The target is an HTH TetR-type domain-containing protein from Spirosomataceae, possibly one domain of the full protein. Its site is mostly helical, with nonpolar side chains lying among charged and polar ones. The binder, a 71-residue minibinder, meets it with helices 1 and 3.

Target sequence: MPLIKTNKEEIIDTALNVFRENGYYNTSMSDLAKACGLQKGSFYHYFDSKEKMMSAVLDKVLSTLNAEVFPIADDMSISDRDRLQKLMLSIGEIMLQKSGGCIAANTSLETNGQSVIFRDTLKAIFDGWQNALQKIFSSQYPEGTSKRLAEQTVMEFEGAVMLSQLHSNDQYLKDVFVRTLAKMK

Starting binder: SRDRLSFAERLLHFAVEEVSAYERVVAKRGGEDAERFRELLERARAIKDAGEPGQRRELRAMLDELQRLAR

The predicted pose of the binder on its target:
């Protein structure tokens, strides 16, 4: 078995999983160090605050979305409906927490009213998602309608995630998934 | 076992349900693609119905092929 390799990328991946599971507010630097298998002092050499740790995590989420997810909207080798479905599945894979909820949405709500260094990254995640949706809808709808549908889809997806978690019932999420796809012939 | 699935896994199960709606249309076309669609859908349904976590990559690949065959 190779030695455990501790580097900044592995710490970020581990922290992403911890924040997905417990949320930003309920995660401590001690929780993060423990999850990484590091003594607290060693962990602080990599990241000296929870805010900086979350900033790195969200930067990685955005980088992954830009590289692997948002370009789905430009994939002309598959239909616009298949692009929409693939985008929704990939957003869910990257952003949804195991216990329900969206890491970007939950972090935005938990830090509302605070001056945090990752606010622009959160905006970019949601703006990029909305822009990708708008591109897909524009194949069948005028620009104004495509923009409104993209906004509606983001709002409904996040609302359905919250309600599905609250009620322990994935029918809310299923309904949004099916209804959104039905907008594309 | 469904209570152990992530929302990402549940979204993928919804997608399998969506593609299964094309079963009759694809079956009417006949031929090798129809037989491949039927066999692959049966396997995808079995994975979905078993509800085991950790099957996302395999099921995603099956879904991509099912969608291609359904065109």
């Amino acid at each position: 078995m190779p030695l455990i390799k501790t580097n900044k990328e592995e710490i970020i991946d581990t922290a992403l999983n911890v924040f997905r599971e417990n949320g930003y507010y309920n995660t401590s630097m001690s929780d993060l160090a423990k999850a990484c298998g590091l003594q607290k002092g060693s962990f602080y050499h990599y990241f000296d605050s929870k805010e900086k740790m979350m900033s790195a995590v969200l930067d990685k989420v955005l980088s992954t979305l830009n590289a692997e997810v948002f370009p789905i909207a430009d994939d002309m080798s598959i239909s616009d409906r298949d692009r929409l479905q693939k985008l929704m599945l990939s957003i869910g894979e990257i952003m949804l927490q195991k216990s329900g909820g969206c890491i970007a949405a939950n972090t935005s709500l938990e830090t509302n009213g605070q001056s945090v260094i990752f606010r622009d990254t959160l905006k970019a995640i949601f703006d990029g998602w909305q822009n990708a949706l708008q591109k897909i809808f524009s194949s069948q709808y005028p620009e104004g309608t495509s923009k409104r549908l993209a906004e509606q889809t983001v709002m409904e997806f996040e609302g359905a995630v919250m309600l599905s978690q609250l009620h322990s019932n994935d029918q809310y999420l299923k309904d949004v998934f099916v209804r959104t796809l039905a907008k594309m012939k | 076992s469904r209570d152990r699935l992530s929302f990402a896994e549940r979204l993928l199960h919804f997608a399998v349900e969506e593609v299964s709606a094309y079963e009759r249309v694809v079956a009417k076309r006949g031929g090798e693609d129809a037989e491949r669609f039927r066999e692959l859908l049966e396997r995808a349904r079995a994975i979905k119905d078993a509800g085991e976590p950790g099957q996302r990559r395999e099921l995603r690949a099956m879904l991509d092929e099912l969608q291609r065959l359904a065109r």

All structures and binding effects here are computed, and none has been tested by experiment. Each mutant is made from, and compared with, the best design so far, called the incumbent.

## Mutant 1

What does p.Phe7Gln do? In binder helix 1, Phe7 packs against target Leu96, Val161, Ser164, Gln165 and Leu173.

Result: Predicted affinity is higher, and this mutant becomes the incumbent. Gln7 still touches Leu173 and hydrogen-bonds to the backbone of target Gly101 and Val161. A slimmer, flexible side chain may fit here better than a ring.

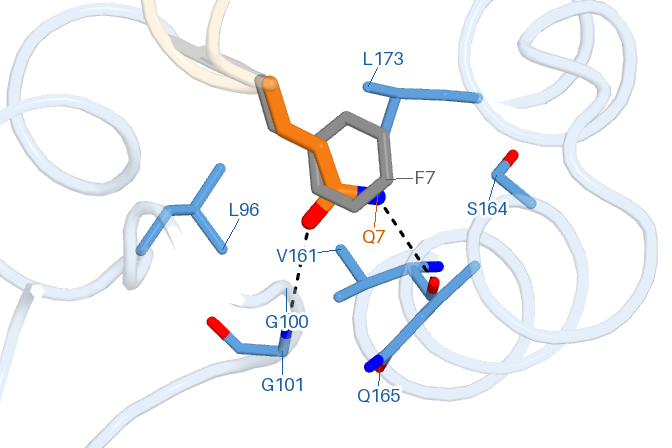
p.Phe7Gln near target Gly101, Val161 and Leu173, with the old side chain gray, the new one orange and target residues blue. Each close-up shows one of several predicted models, with close polar atoms joined by dashes; the text counts only contacts that most of the models share.

## Mutant 2

How does p.Phe14Trp/p.Ala15Gly fare? On helix 1, Phe14 lies against target Asp170, Leu173, Lys174 and Phe177, and Ala15 against Leu89.

Result: Predicted affinity is essentially unchanged, so the incumbent stays. Trp14 keeps the same partners, while Gly15 leaves Leu89 and only grazes target Gln85 and Phe177. The replacements may each be neutral, or may cancel.

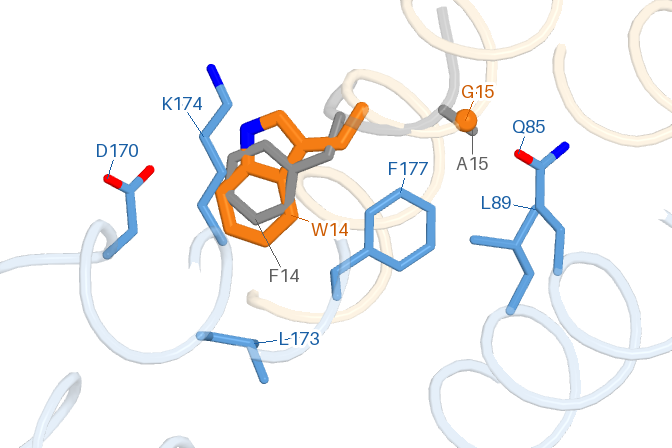
p.Phe14Trp/p.Ala15Gly with target Leu89, Leu173, Lys174 and Phe177.

## Mutant 3

What follows from p.Arg60Trp/p.Arg71Ile? Arg60, in helix 3, rests on target Leu89, hydrogen-bonds to Ser90 and forms a salt bridge with Glu93. The binder's terminal Arg71 hydrogen-bonds to the backbone of target Ser77.

Result: The pair is predicted to destabilize the complex greatly, and no reliable binding mode emerges. Losing the polar bonds of Arg60 is a plausible cause, but the replacements cannot be separated.

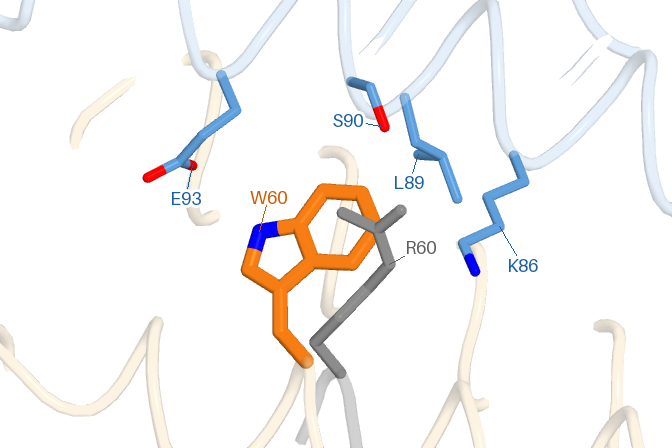
p.Arg60Trp beside target Leu89, Ser90 and Glu93.

## Mutant 4

What is the effect of p.Gln67Tyr? Gln67, in helix 3, only brushes target Asp82 and Gln85.

Result: Predicted affinity is lower. Tyr67 packs against target Gln85 and Leu181, but binder Glu18 loses its salt bridge to Arg81, Gln7 its bond to Val161, and Leu11 its contact with Phe157. The ring may nudge helix 1 out of place.

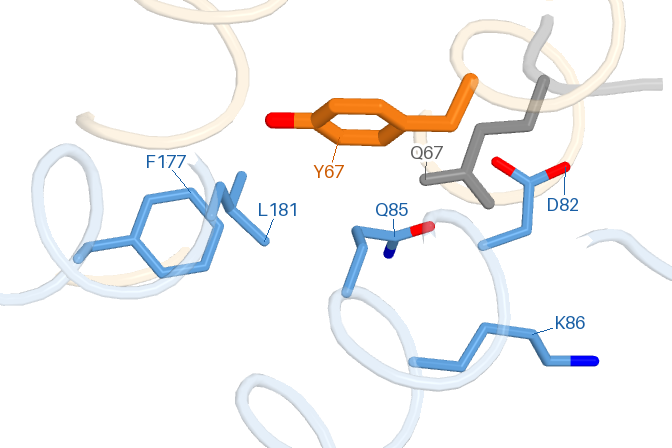
p.Gln67Tyr among target Asp82, Gln85 and Leu181.

## Mutant 5

What happens with p.Arg10Lys/p.Ala15Gly/p.Gln67Ile/p.Arg71Gln? Arg10, in helix 1, forms a salt bridge with target Asp170, and Ala15 touches Leu89. Gln67 skims Asp82 and Gln85, while Arg71 bonds to the Ser77 backbone.

Result: Predicted affinity is much higher, and all four replacements enter the incumbent. Lys10 preserves the salt bridge, and Gly15 makes little contact. Ile67 packs against target Asp82 and Lys86. Gln71 rests on Ile78 and hydrogen-bonds to Asp82 and the Ser79 backbone. Better anchoring of the binder's C-terminal end could explain the gain, though no single replacement can be credited.

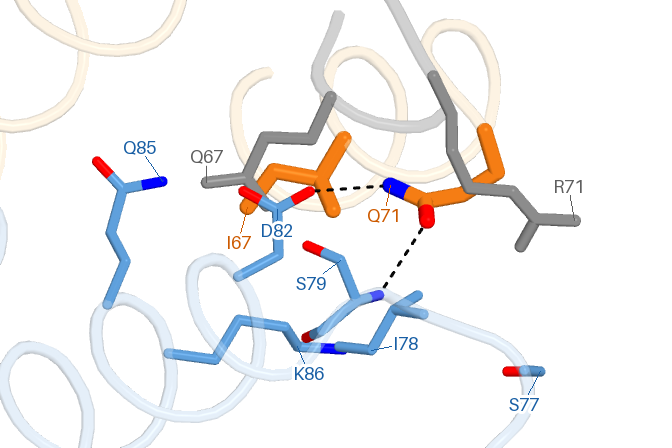
p.Gln67Ile/p.Arg71Gln with target Ile78, Ser79, Asp82 and Lys86.

## Mutant 6

How does p.Phe14Trp/p.Gln71Asn compare? Phe14 now touches target Leu173, Lys174 and Phe177, while Gln71 engages Ile78, Ser79 and Asp82.

Result: These replacements are predicted to stabilize the complex, and both are carried forward. Trp14 also reaches target Asp170, and Asn71 keeps the same bonds with a shorter side chain. Broader packing or a less mobile amide may help. Trp14 brought no net gain in mutant 2, so its share is uncertain.

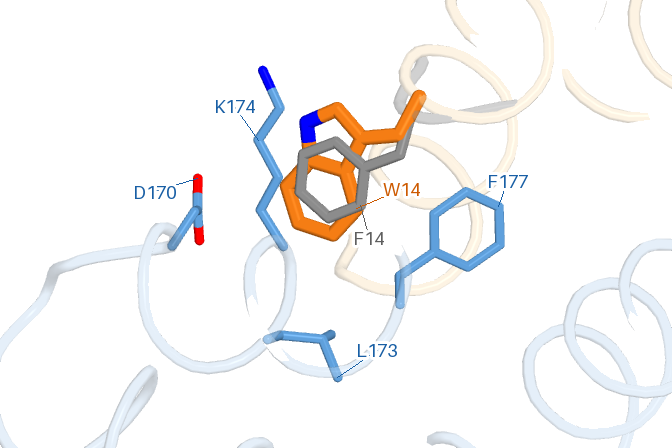
p.Phe14Trp against target Asp170, Leu173, Lys174 and Phe177.

## Mutant 7

What does p.Arg60Ala do? Arg60 packs against target Leu89 and Glu93, with a hydrogen bond to Ser90 and a salt bridge to Glu93.

Result: Predicted affinity is far lower, with no trustworthy model of the complex. This single replacement shows that Arg60 matters, probably because its long stem packs while its charged tip bonds. Alanine offers neither feature.

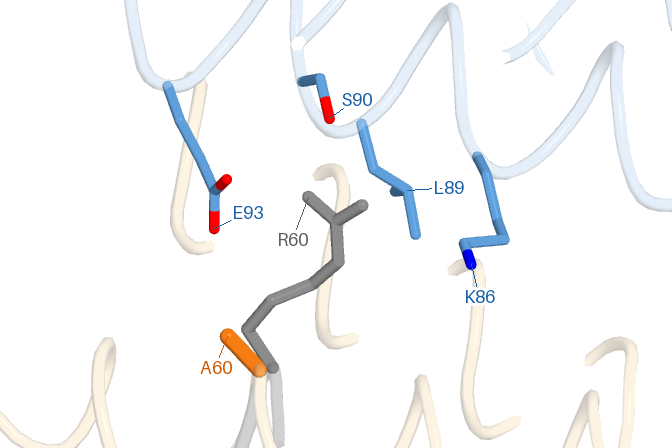
p.Arg60Ala, laid onto the earlier design's pose, near target Leu89, Ser90 and Glu93.

## Mutant 8

How does p.Leu11Lys/p.Asn71Glu fare? Leu11, in helix 1, sits against target Phe157, Leu173 and Phe177. Asn71 touches Ile78 and bonds to Ser79 and Asp82.

Result: Strong destabilization of the complex is predicted, and the binder's placement is uncertain. Lys11 would bring a charge into a nonpolar patch, and Glu71 could repel target Asp82. Either might be responsible.

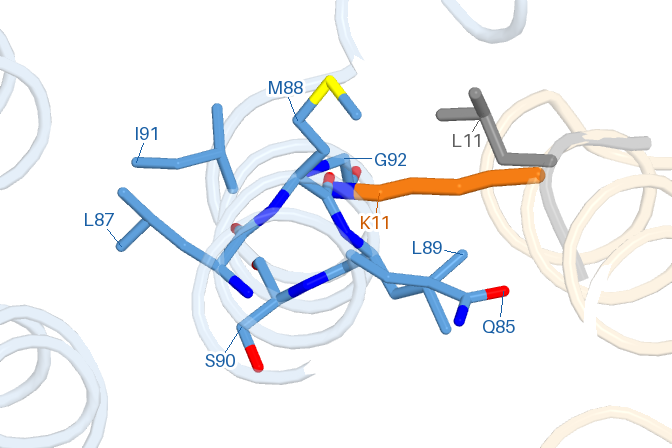
p.Leu11Lys, laid onto the earlier design's pose, near target Met88, Leu89 and Gly92.

## Mutant 9

What follows from p.Asp64Leu? Asp64, in helix 3, makes only slight contact with target Lys86.

Result: The replacement is predicted to destabilize the complex. Leu64 packs against Lys86, but binder Arg60 loses its salt bridge to Glu93, and both Arg60 and binder Leu12 leave target Leu89. The new packing apparently fails to offset these losses, and an acid may better suit the nearby lysine.

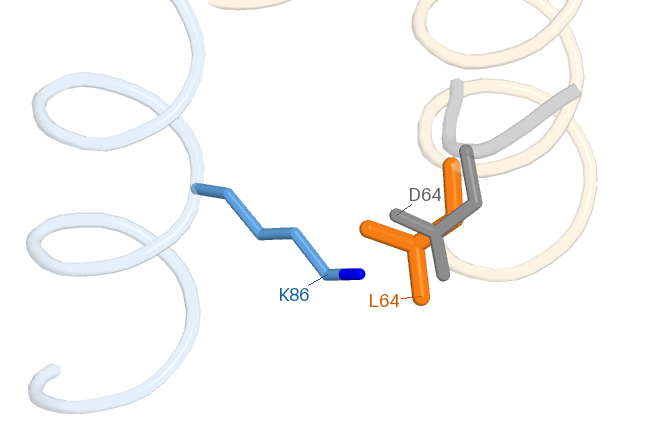
p.Asp64Leu beside target Lys86.

## Mutant 10

What happens with p.Leu11Val/p.Gly15Trp? Leu11 contacts target Phe157, Leu173 and Phe177, while Gly15 lies just within reach of Gln85 and Phe177.

Result: Predicted affinity is much lower, and no dependable arrangement is found. Valine may be too short to fill the patch, or tryptophan too large for the space at position 15.

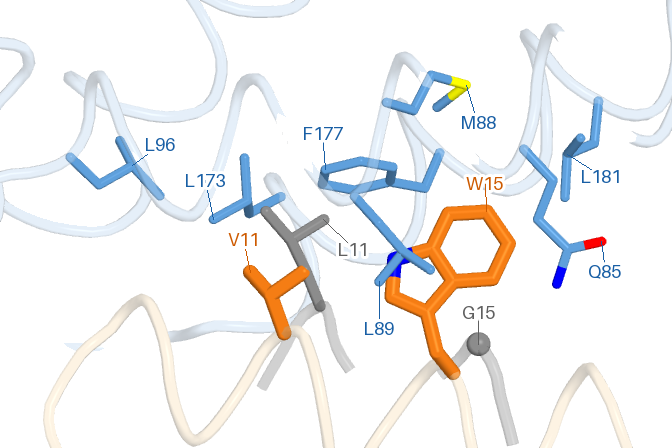
p.Leu11Val/p.Gly15Trp with target Gln85, Leu89, Leu173 and Phe177.

## Mutant 11

What is the effect of p.Gln7Glu/p.Leu11Tyr/p.Leu12Tyr/p.Gly15His? Along helix 1, Gln7 bonds to the target Val161 backbone and touches Leu173. Leu11 occupies its nonpolar patch, Leu12 rests on target Leu89, and Gly15 grazes Gln85 and Phe177.

Result: The set is predicted to destabilize the complex severely, leaving no credible binding geometry. Three added rings could crowd the interface, and glutamate normally cannot donate a hydrogen bond as glutamine does. Their separate effects are unknown.

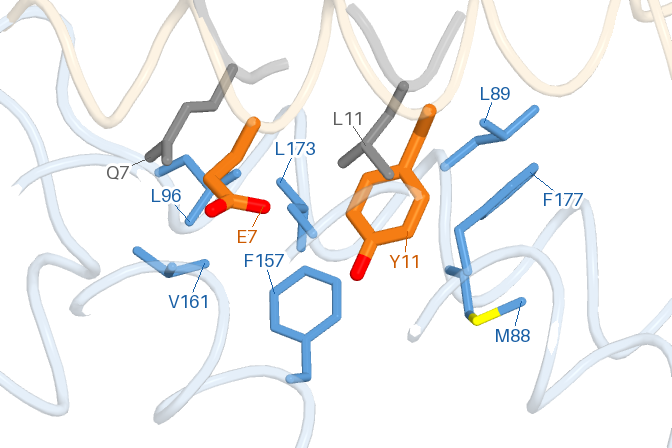
p.Gln7Glu/p.Leu11Tyr, laid onto the earlier design's pose, near target Phe157, Val161, Leu173 and Phe177.

## Mutant 12

What does p.Leu11Lys do alone? It replaces the leucine lying against target Phe157, Leu173 and Phe177.

Result: Predicted affinity is far lower, and the binder cannot be placed reliably. Burying a charge among nonpolar residues is the likely cost. Lys11 could therefore account for mutant 8 without any contribution from Glu71.

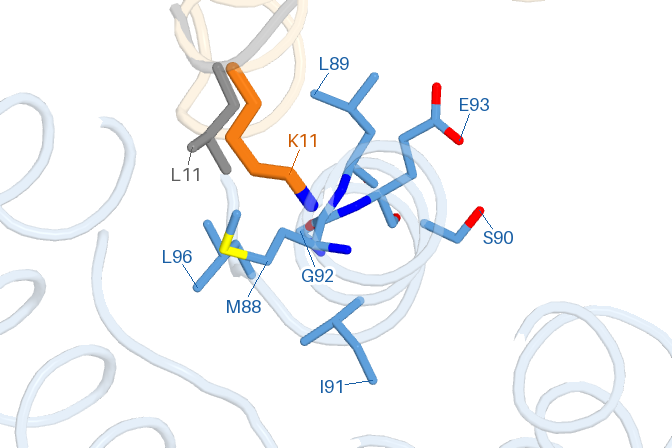
p.Leu11Lys, laid onto the earlier design's pose, near target Met88, Leu89 and Leu96.

## Mutant 13

How does p.Ala8Ile/p.Leu11Gln compare? Ala8, in helix 1, lightly touches target Gly92, Glu93 and Leu96. Leu11 packs against Phe157, Leu173 and Phe177.

Result: A large destabilization is predicted, without a convincing model of the complex. An amide probably suits the nonpolar patch poorly, although crowding by Ile8 may contribute.

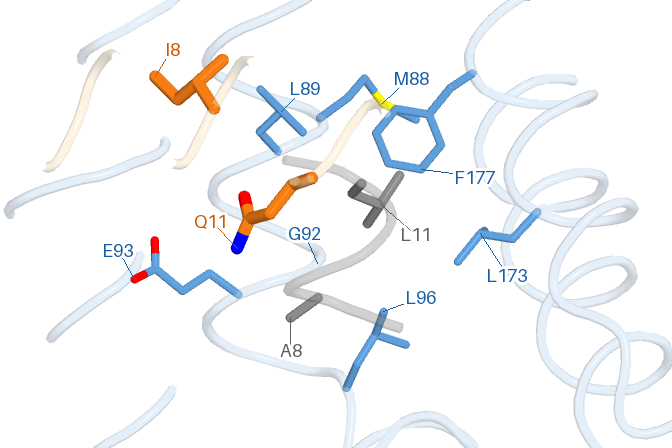
p.Ala8Ile/p.Leu11Gln with target Gly92, Glu93, Leu173 and Phe177.

## Mutant 14

What follows from p.Gln7Leu? Gln7 touches target Leu173 and hydrogen-bonds to the Val161 backbone.

Result: Predicted affinity is about the same, and the incumbent keeps Gln7. Leu7 packs against target Val161, Ser164, Gln165 and Leu173, while binder Arg56 loses its salt bridge to Glu93. Packing seems able to stand in for the hydrogen bond, so the gain in mutant 1 may owe more to size and shape than to polarity.

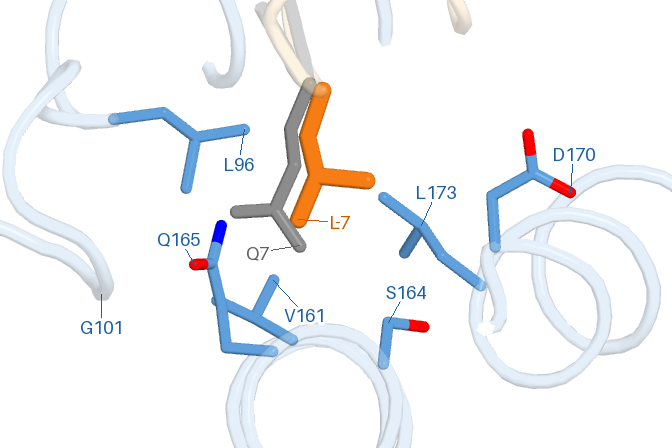
p.Gln7Leu among target Val161, Ser164, Gln165 and Leu173.

## Mutant 15

What happens with p.Lys10Arg/p.Leu11Phe/p.Glu17Asp/p.Glu18Thr? On helix 1, Lys10, Glu17 and Glu18 form salt bridges with target Asp170, Lys174 and Arg81, respectively. Glu18 also touches Phe177 and Leu181, and Leu11 fills its nonpolar patch.

Result: Predicted affinity is lower. Arg10 keeps its bridge, and Phe11 extends its packing to target Met88 and Leu89. Asp17 scarcely reaches Lys174, and Thr18 trades the Arg81 bridge for a hydrogen bond to Gln85. The lost bridges may explain the decline, but Phe11 could share in it.

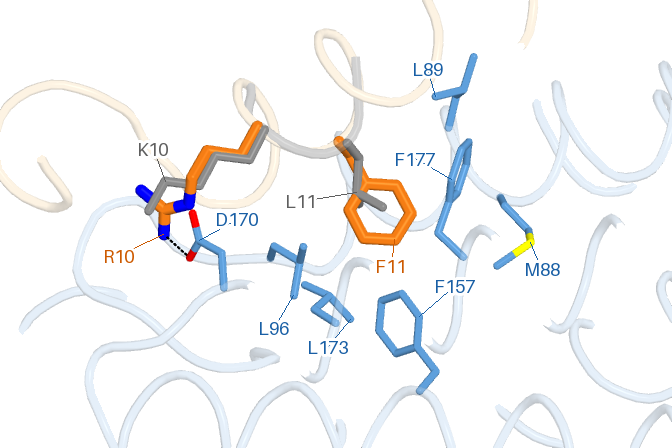
p.Lys10Arg/p.Leu11Phe with target Met88, Leu89, Asp170 and Phe177.

## Mutant 16

How does p.Leu11Lys/p.Trp14Glu/p.Arg56Tyr/p.Asn71Ser fare? Leu11 and Trp14 both pack against target Leu173 and Phe177. Arg56, in helix 3, forms a salt bridge with Glu93, and Asn71 bonds to Ser79 and Asp82.

Result: The combination is predicted to destabilize the complex greatly, and the binding mode is unresolved. Lys11 does this alone, so little can be learned about the other replacements.

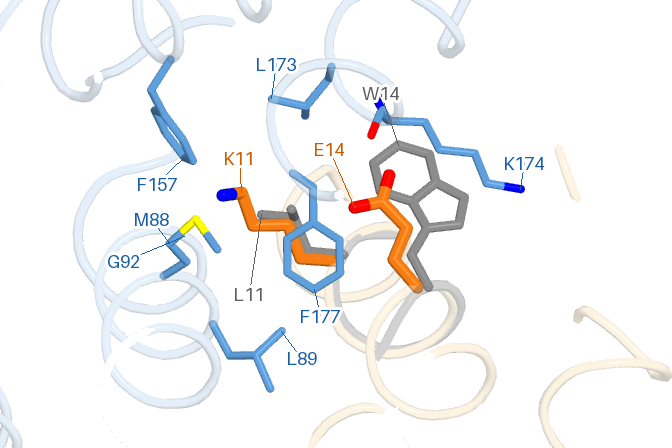
p.Leu11Lys/p.Trp14Glu, laid onto the earlier design's pose, near target Phe157, Leu173, Lys174 and Phe177.

## The best design and its lessons

Mutant 6 is the best overall, with a confidently modeled interface and much higher predicted affinity than the starting binder. It carries p.Phe7Gln/p.Arg10Lys/p.Phe14Trp/p.Ala15Gly/p.Gln67Ile/p.Arg71Asn.

Final binder: SRDRLSQAEKLLHWGVEEVSAYERVVAKRGGEDAERFRELLERARAIKDAGEPGQRRELRAMLDELIRLAN

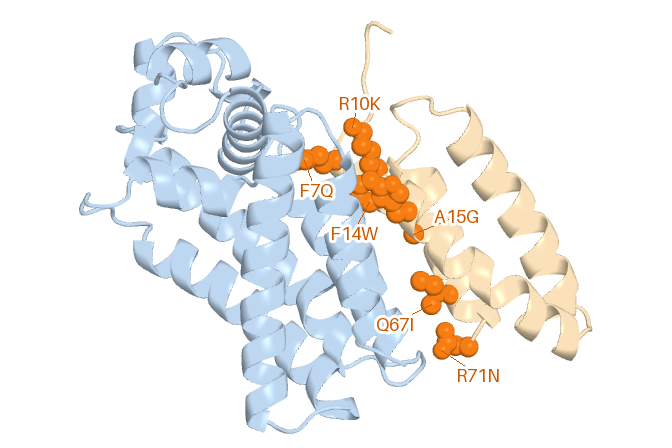
The final complex, with the target pale blue, the binder pale orange and side chains that differ from the start as orange spheres.

The predictions favor two anchors on the binder: Leu11 against target Phe157, Leu173 and Phe177, and Arg60 across Leu89, Ser90 and Glu93. Beside the first, they favor an aromatic residue at 14, and glutamine or leucine over phenylalanine at 7.

On less direct evidence, they favor a positive side chain at 10 for target Asp170, glutamates at 17 and 18 for Lys174 and Arg81, and a small residue at 15. Isoleucine at 67 and a neutral amide at 71 appear to suit the surface around target Ile78 and Asp82.

The models argue against a charge at 11, and probably other polar groups there, and against cutting back Arg60. They also disfavor leucine at 64 and tyrosine at 67, where added packing comes with the loss of existing salt bridges.